The target is a head decoration protein from Pseudomonadota.

Target sequence: MNEQTEKNRTGDFLLSEGNGSYSRENIIVASGQNLEAGTVLGTITASGEAVGLDLAADDGSEVATGILWANTNATDADTAAVAIARAAEVKADALIWPAGVTVPQKTAAIAQLAELGVVLR

Starting minibinder: SEEERIAALTRILTERLREAGAKSEVEANRFLHTEMREIMPGESTKVLREVFARVRREWRREQAQ

Predicted structure:
């Protein structure tokens, strides 16, 4: 019996990926972030750092760029992590979206992920 | 001045993004990321943040037309 009553574990959202580590990207999660596996990520264009998708931002992080592989606590410092960024199928209902996301916003972000080759199922 | 530099870079990158023909948010951000690698040694993160914000706003206005 599957229920969405607990936090995601490492890679729980992942249904398939490219050979080896092709789908995975080494990233830096920006200082101040504390994110769970399955979080939809955005990237700040000027620094290249990842944050949770921030739909109110104007720094590039309002555009989806990947999905966080494992829980990452960057509260005190920039922290190395891994994202699923290409050539993957993921469980739609396992992803973590920013609070207050609307259906049109989610639809847009899903299209952005699909453009990267990260397809929700 | 910093504002004159921001305005000049915004004009240049807006035109280059237009010429690149980006048709999606993903394509636009990839273009800006590429320009970051070419510009970063010469410009502060503060300047780049403002330039990219202005370029994205203009590009979005053009897509909505």

Every structure and binding outcome here comes from a prediction of the interface, not from a measurement.

Step 1 applies M36W/A53D to the starting binder. Its Met36, in helix 2, rests against target Ala46, and its Ala53, in helix 3, grazes target Asp58. Predicted affinity falls sharply, and the starting design remains the incumbent. No reliable binding mode emerges. The indole may crowd the target loop, or the new carboxylate may repel target Asp58.

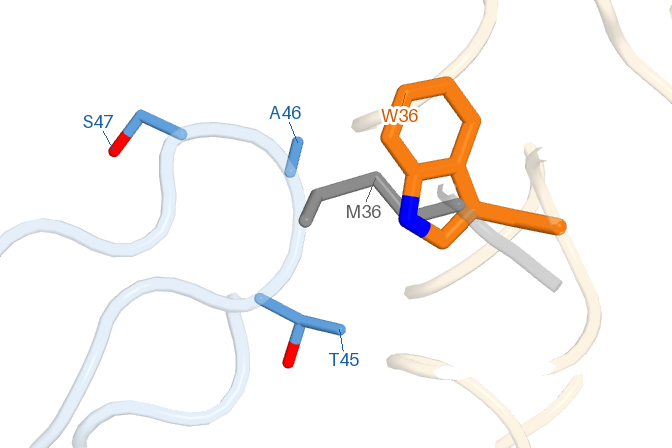
M36W overlaid on the earlier pose, with the old side chain gray, the new one orange, and target Thr45, Ala46 and Ser47 blue. Only one of the repeated predictions is pictured each time, with dashes for its possible hydrogen bonds; the description keeps to bonds found in a majority of the models.

Step 2 is R30F/R56N. Binder Arg30 skims target Leu116, while binder Arg56 hydrogen-bonds to target Thr45 and the Asp58 and Asp59 backbone, and pairs with target Glu62. The variant scores far below the incumbent and cannot be placed with confidence. Short, neutral asparagine probably cannot span arginine's network, though either mutation could be responsible.

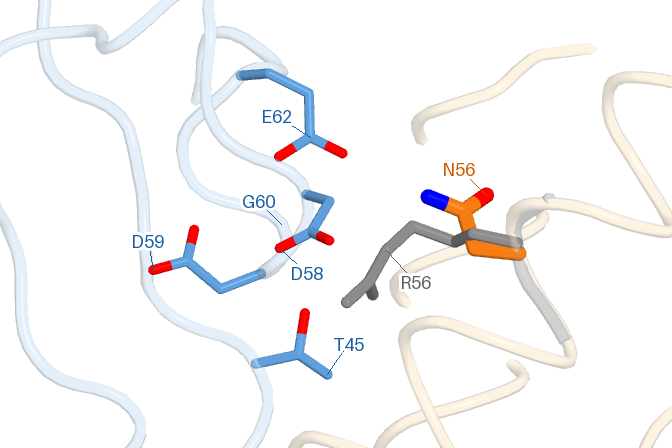
R56N on the earlier pose, near target Thr45, Asp58, Asp59 and Glu62.

Step 3, S24T/E27P, changes the approach to binder helix 2. Ser24, in the preceding loop, hydrogen-bonds to target Glu115, and binder Glu27 holds a negative charge near that same carboxylate. Predicted affinity increases, making this the incumbent. Binder Thr24 keeps the hydrogen bond, and Pro27 only brushes the target glutamate. Binder His33 gains a hydrogen bond to target Thr45, which binder Met36 now also contacts, while binder Arg56 loses its bond to the target Asp58 backbone. Relief of charge repulsion is a likely reason, and proline is often tolerated in a helix's first turn.

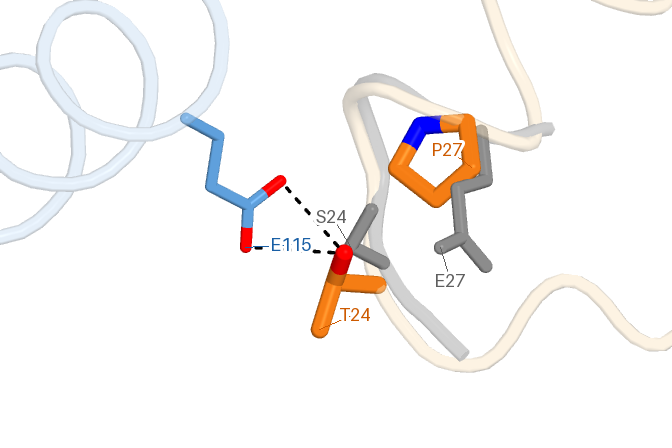
S24T/E27P beside target Glu115.

Step 4 makes E25P/H33R in binder helix 2, where Glu25 lies against target Val63 and His33 meets target Thr43 and Thr45. The pair is predicted to weaken binding greatly. Proline still reaches target Val63, but the binder shifts, the new arginine makes only glancing contacts, and binder Met36 and Arg56 lose their hold on target Thr45. Either a stiffer backbone or the longer side chain could drive the shift.

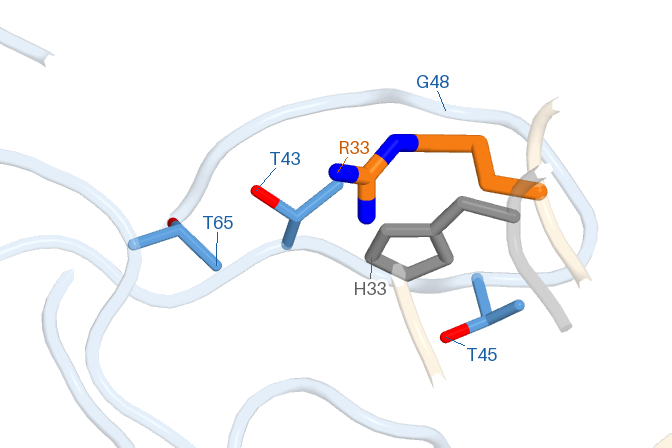
H33R among target Thr43, Thr45, Gly48 and Thr65.

In step 5, T24H/L32Y replaces binder Thr24, hydrogen-bonded to target Glu115, and binder Leu32, in faint contact with target Thr45. Predicted affinity decreases steeply, and no dependable complex is modelled. Histidine may miss the hydroxyl's bonding geometry, or tyrosine may be too large for the leucine's space.

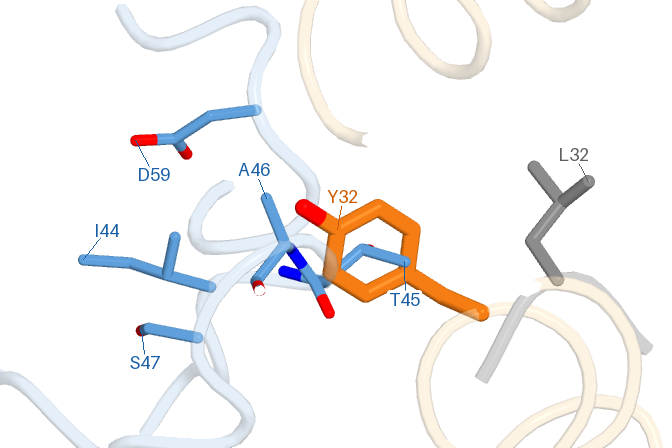
L32Y on the earlier pose, near target Ile44, Thr45, Ala46 and Asp59.

Step 6 tries T24S/A53R, at the binder's hydrogen bond to target Glu115 and its marginal contact with target Asp58. Predicted affinity is about unchanged, so the incumbent stays. Serine keeps the bond, and arginine lies along the aspartate. Binder Phe52 gains target Asp59 and Gly60, but binder Asn29 and His33 lose packing with target Val63 and Thr43, respectively. Gains and losses may cancel, and either small hydroxyl seems acceptable at position 24.

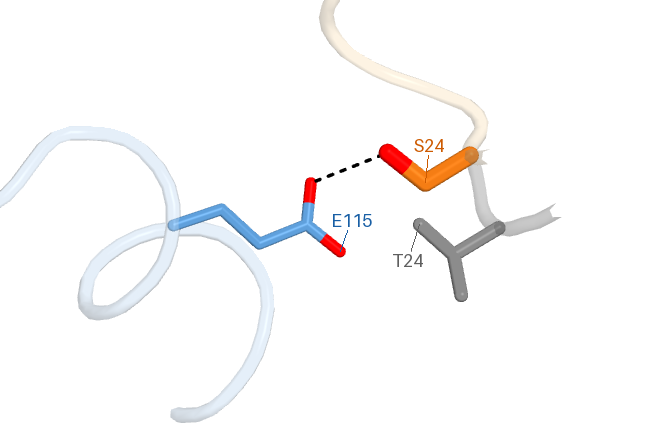
T24S beside target Glu115.

Step 7, R30M/A53R, alters binder Arg30 and Ala53, which just reach target Leu116 and Asp58, respectively. The variant scores about level with the incumbent and is not kept. The methionine remains peripheral, the new arginine contacts target Asp58, and binder Arg49 gains a salt bridge to target Asp59. Packing with target Val63 and Thr43 is again lost, perhaps offsetting these additions. Binder Arg30 appears dispensable, which points toward R56N as the problem in step 2.

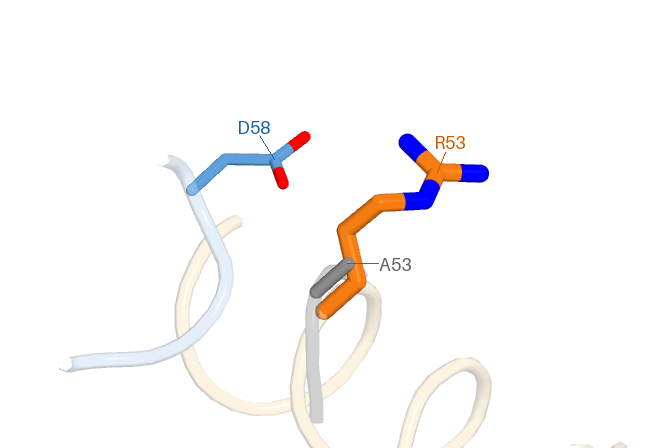
A53R beside target Asp58.

Step 8 introduces E25Q/H33Y. Binder Glu25 touches target Val63, and binder His33 sits against target Thr43 and Thr45, hydrogen-bonding to the latter. This design is predicted to bind much more weakly, and its placement is uncertain. A rigid phenol may fit poorly between the threonines, although the lost charge at position 25 could also matter.

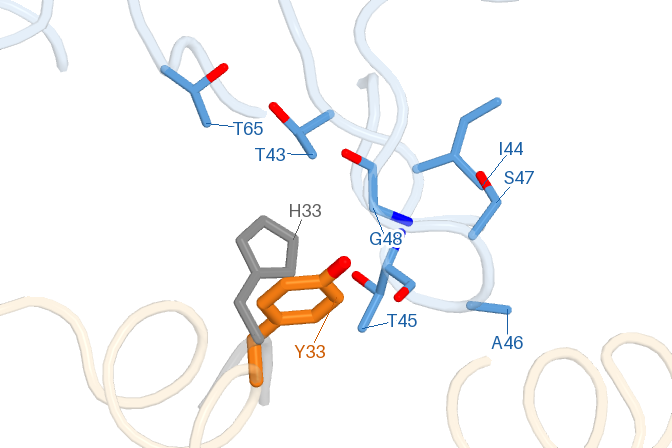
H33Y on the earlier pose, near target Thr43, Thr45, Gly48 and Thr65.

Step 9 is E25V/A53P, replacing the binder glutamate against target Val63 and the alanine at the edge of target Asp58. Predicted affinity falls a long way. There is no trustworthy pose to inspect, but proline within helix 3 probably distorts it, and β-branched valine is also a poor helix former.

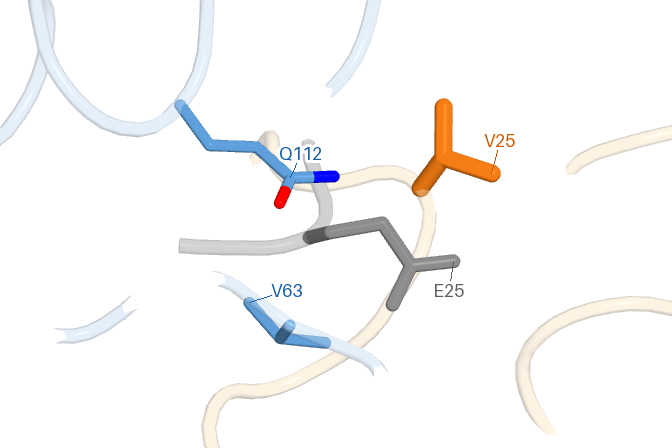
E25V on the earlier pose, near target Val63 and Gln112.

In step 10, L32Y/R56K changes binder Leu32, which grazes target Thr45, and binder Arg56, which links that threonine and target Glu62. The result scores far below the incumbent, with no convincing docking. Lysine preserves the charge but lacks the guanidinium's spread of hydrogen-bond donors. That may matter, but L32Y is shared with step 5 and could account for the loss itself.

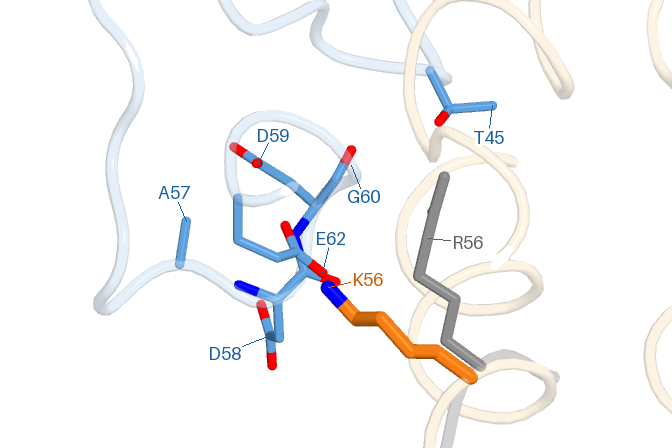
R56K on the earlier pose, near target Thr45, Asp58, Asp59 and Glu62.

Step 11 combines H33R/R56P. Both original binder residues hydrogen-bond to target Thr45, and Arg56 also pairs with target Glu62. Predicted affinity decreases greatly, leaving the binding mode unresolved. Proline cannot supply the salt bridge and is likely to disrupt helix 3.

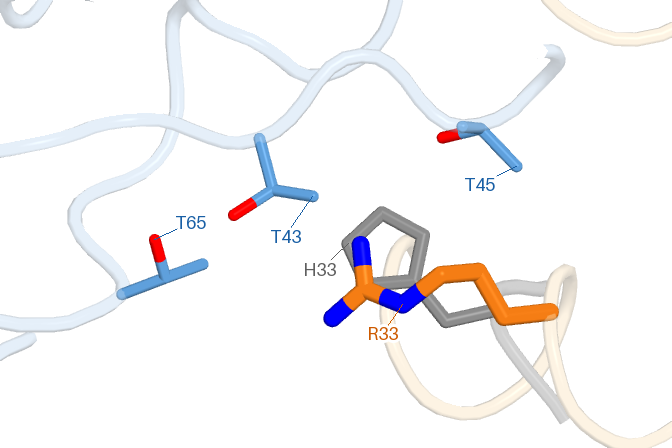
H33R on the earlier pose, near target Thr43, Thr45 and Thr65.

Step 12 combines H33R/A53K. Binder His33 contacts target Thr43 and Thr45, while binder Ala53 scarcely reaches target Asp58. The variant is predicted to bind more tightly and becomes the incumbent. Its Arg33 lies against target Thr43 and Gly48, and its Lys53 forms a salt bridge with target Asp58. Binder Phe52 gains target Asp59 and Gly60, and binder Arg56 trades its hydrogen bond to target Thr45 for one to the Asp58 backbone. Better charge pairing with this acidic loop plausibly helps, though neither mutation is isolated. Since arginine is tolerated at position 33 here, the prolines look more suspect in steps 4 and 11.

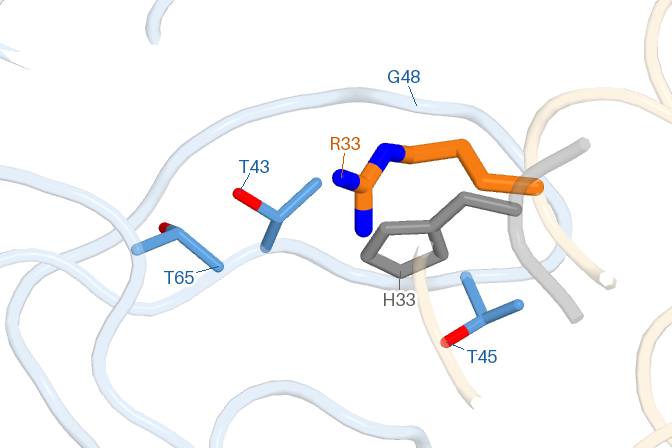
H33R among target Thr43, Thr45, Gly48 and Thr65.

Step 13 makes N29Y/F52H. Binder Asn29 lightly touches target Thr45, Gly60 and Val63, and binder Phe52 nestles against target Thr45, Asp59 and Gly60. The mutations are predicted to weaken binding severely, and the modelled arrangement is unreliable. Tyrosine may overfill the space, while the smaller, more polar histidine may pack less well than phenylalanine.

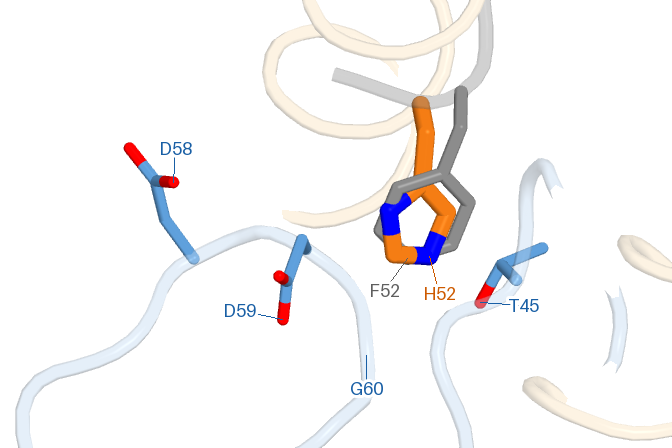
F52H near target Thr45, Asp58, Asp59 and Gly60.

Step 14, E25P/M36L, replaces binder Glu25, against target Val63, and binder Met36, across target Thr45 and Ala46. Predicted affinity falls sharply, without a credible complex. Branched leucine may lack methionine's flexible reach, but E25P has already accompanied one large loss.

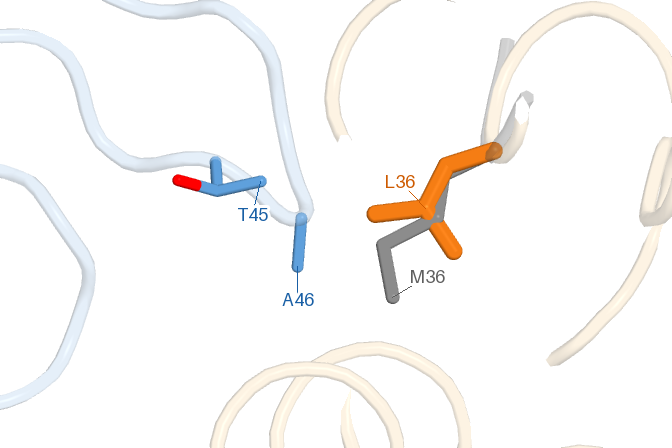
M36L on the earlier pose, beside target Thr45 and Ala46.

Step 15 tries E25L/L48I, where binder Glu25 and Leu48 meet target Val63 and Ala46, respectively. It scores far below the incumbent. Both new side chains keep those partners, yet binder Met36 loses target Thr45 and Ala46, and binder Arg49 also loses the alanine. Isoleucine's branching may unsettle packing around this loop, or the change at position 25 may act from a distance.

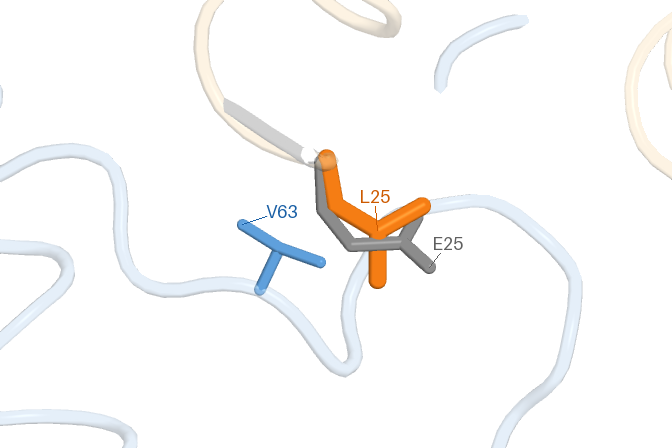
E25L beside target Val63.

In step 16, T24R/E25F changes neighboring binder residues: Thr24, bonded to target Glu115, and Glu25, resting on target Val63. The design is predicted to bind far more weakly and has no well-defined pose. Although arginine complements the target's charge, two bulky side chains may not fit at the start of helix 2.

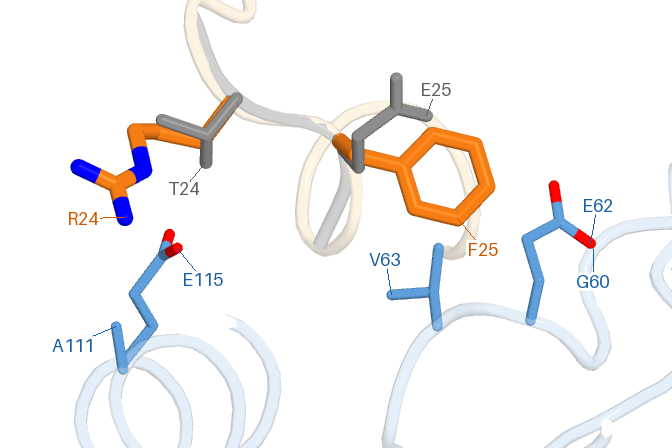
T24R/E25F on the earlier pose, near target Glu62, Val63 and Glu115.

Step 17 is F52W/K53G in binder helix 3. Phe52 covers target Thr45, Asp59 and Gly60, and Lys53 pairs with target Asp58. A large decrease in predicted affinity follows, and the binder's position is uncertain. Glycine removes the charged side chain and may loosen the helix, while tryptophan may be too broad for the site.

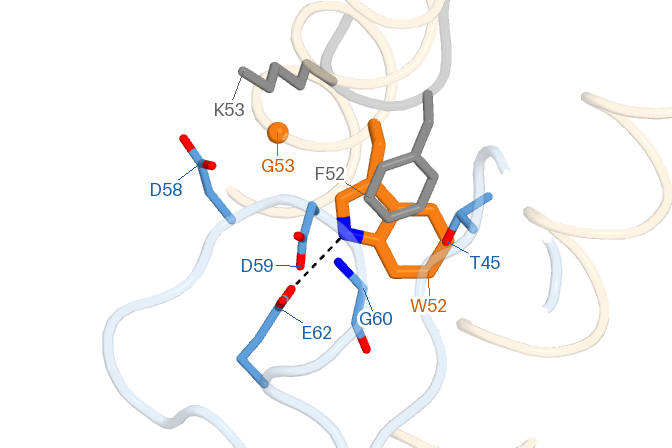
F52W/K53G near target Thr45, Asp58, Asp59 and Gly60.

Step 18 applies E25L/R33Q to binder Glu25, against target Val63, and binder Arg33, against target Thr43 and Gly48. Predicted affinity falls steeply. Leucine retains the valine contact, but glutamine keeps only the glycine. Binder Met36 and Arg49 lose target Thr45 and Ala46, respectively, and binder Arg60 loses its salt bridge to target Glu62. The shorter side chain may loosen the interface, though E25L is a suspect shared with step 15.

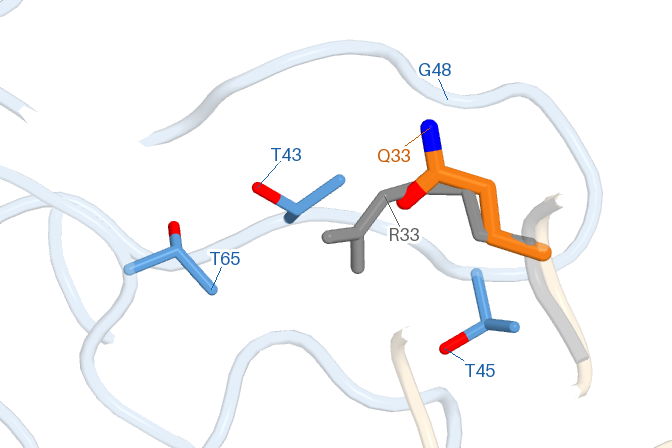
R33Q among target Thr43, Thr45, Gly48 and Thr65.

The best design comes from step 12. It carries S24T/E27P/H33R/A53K, has a confidently modelled interface, and is predicted to bind far more tightly than the start.

Final sequence: SEEERIAALTRILTERLREAGAKTEVPANRFLRTEMREIMPGESTKVLREVFKRVRREWRREQAQ

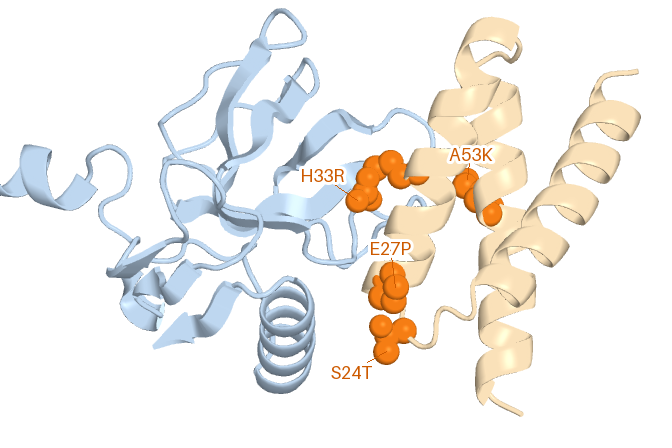
The final complex, with the target pale blue, the binder pale orange, and the S24T/E27P/H33R/A53K side chains as orange spheres.

The predictions favor a binder that complements this target's acidic patches. On binder helix 3, Lys53 pairs with target Asp58, and Arg56 and Arg60 pair with target Glu62. Charge alone may not suffice, since the Arg53 variants bring no net gain. Near target Glu115, the preference is for a small hydroxyl at binder position 24 and, apparently, no acid at 27, with binder Val26 packed against the target helix.

Around the target's stretch from Thr43 to Gly48, the favored binder side chains are a long Arg33 and the hydrophobic Met36, Met40, Leu48 and Phe52, with Arg49 alongside. Binder Glu25 is best retained: every variant replacing it scores far lower, although its contact with target Val63 does not explain why. Because mutations come in pairs, individual blame remains tentative, but the predictions argue against larger aromatics at binder positions 29, 32, 33, 36 and 52, an acid at 53, replacement of Arg56, and proline or glycine within helix 3.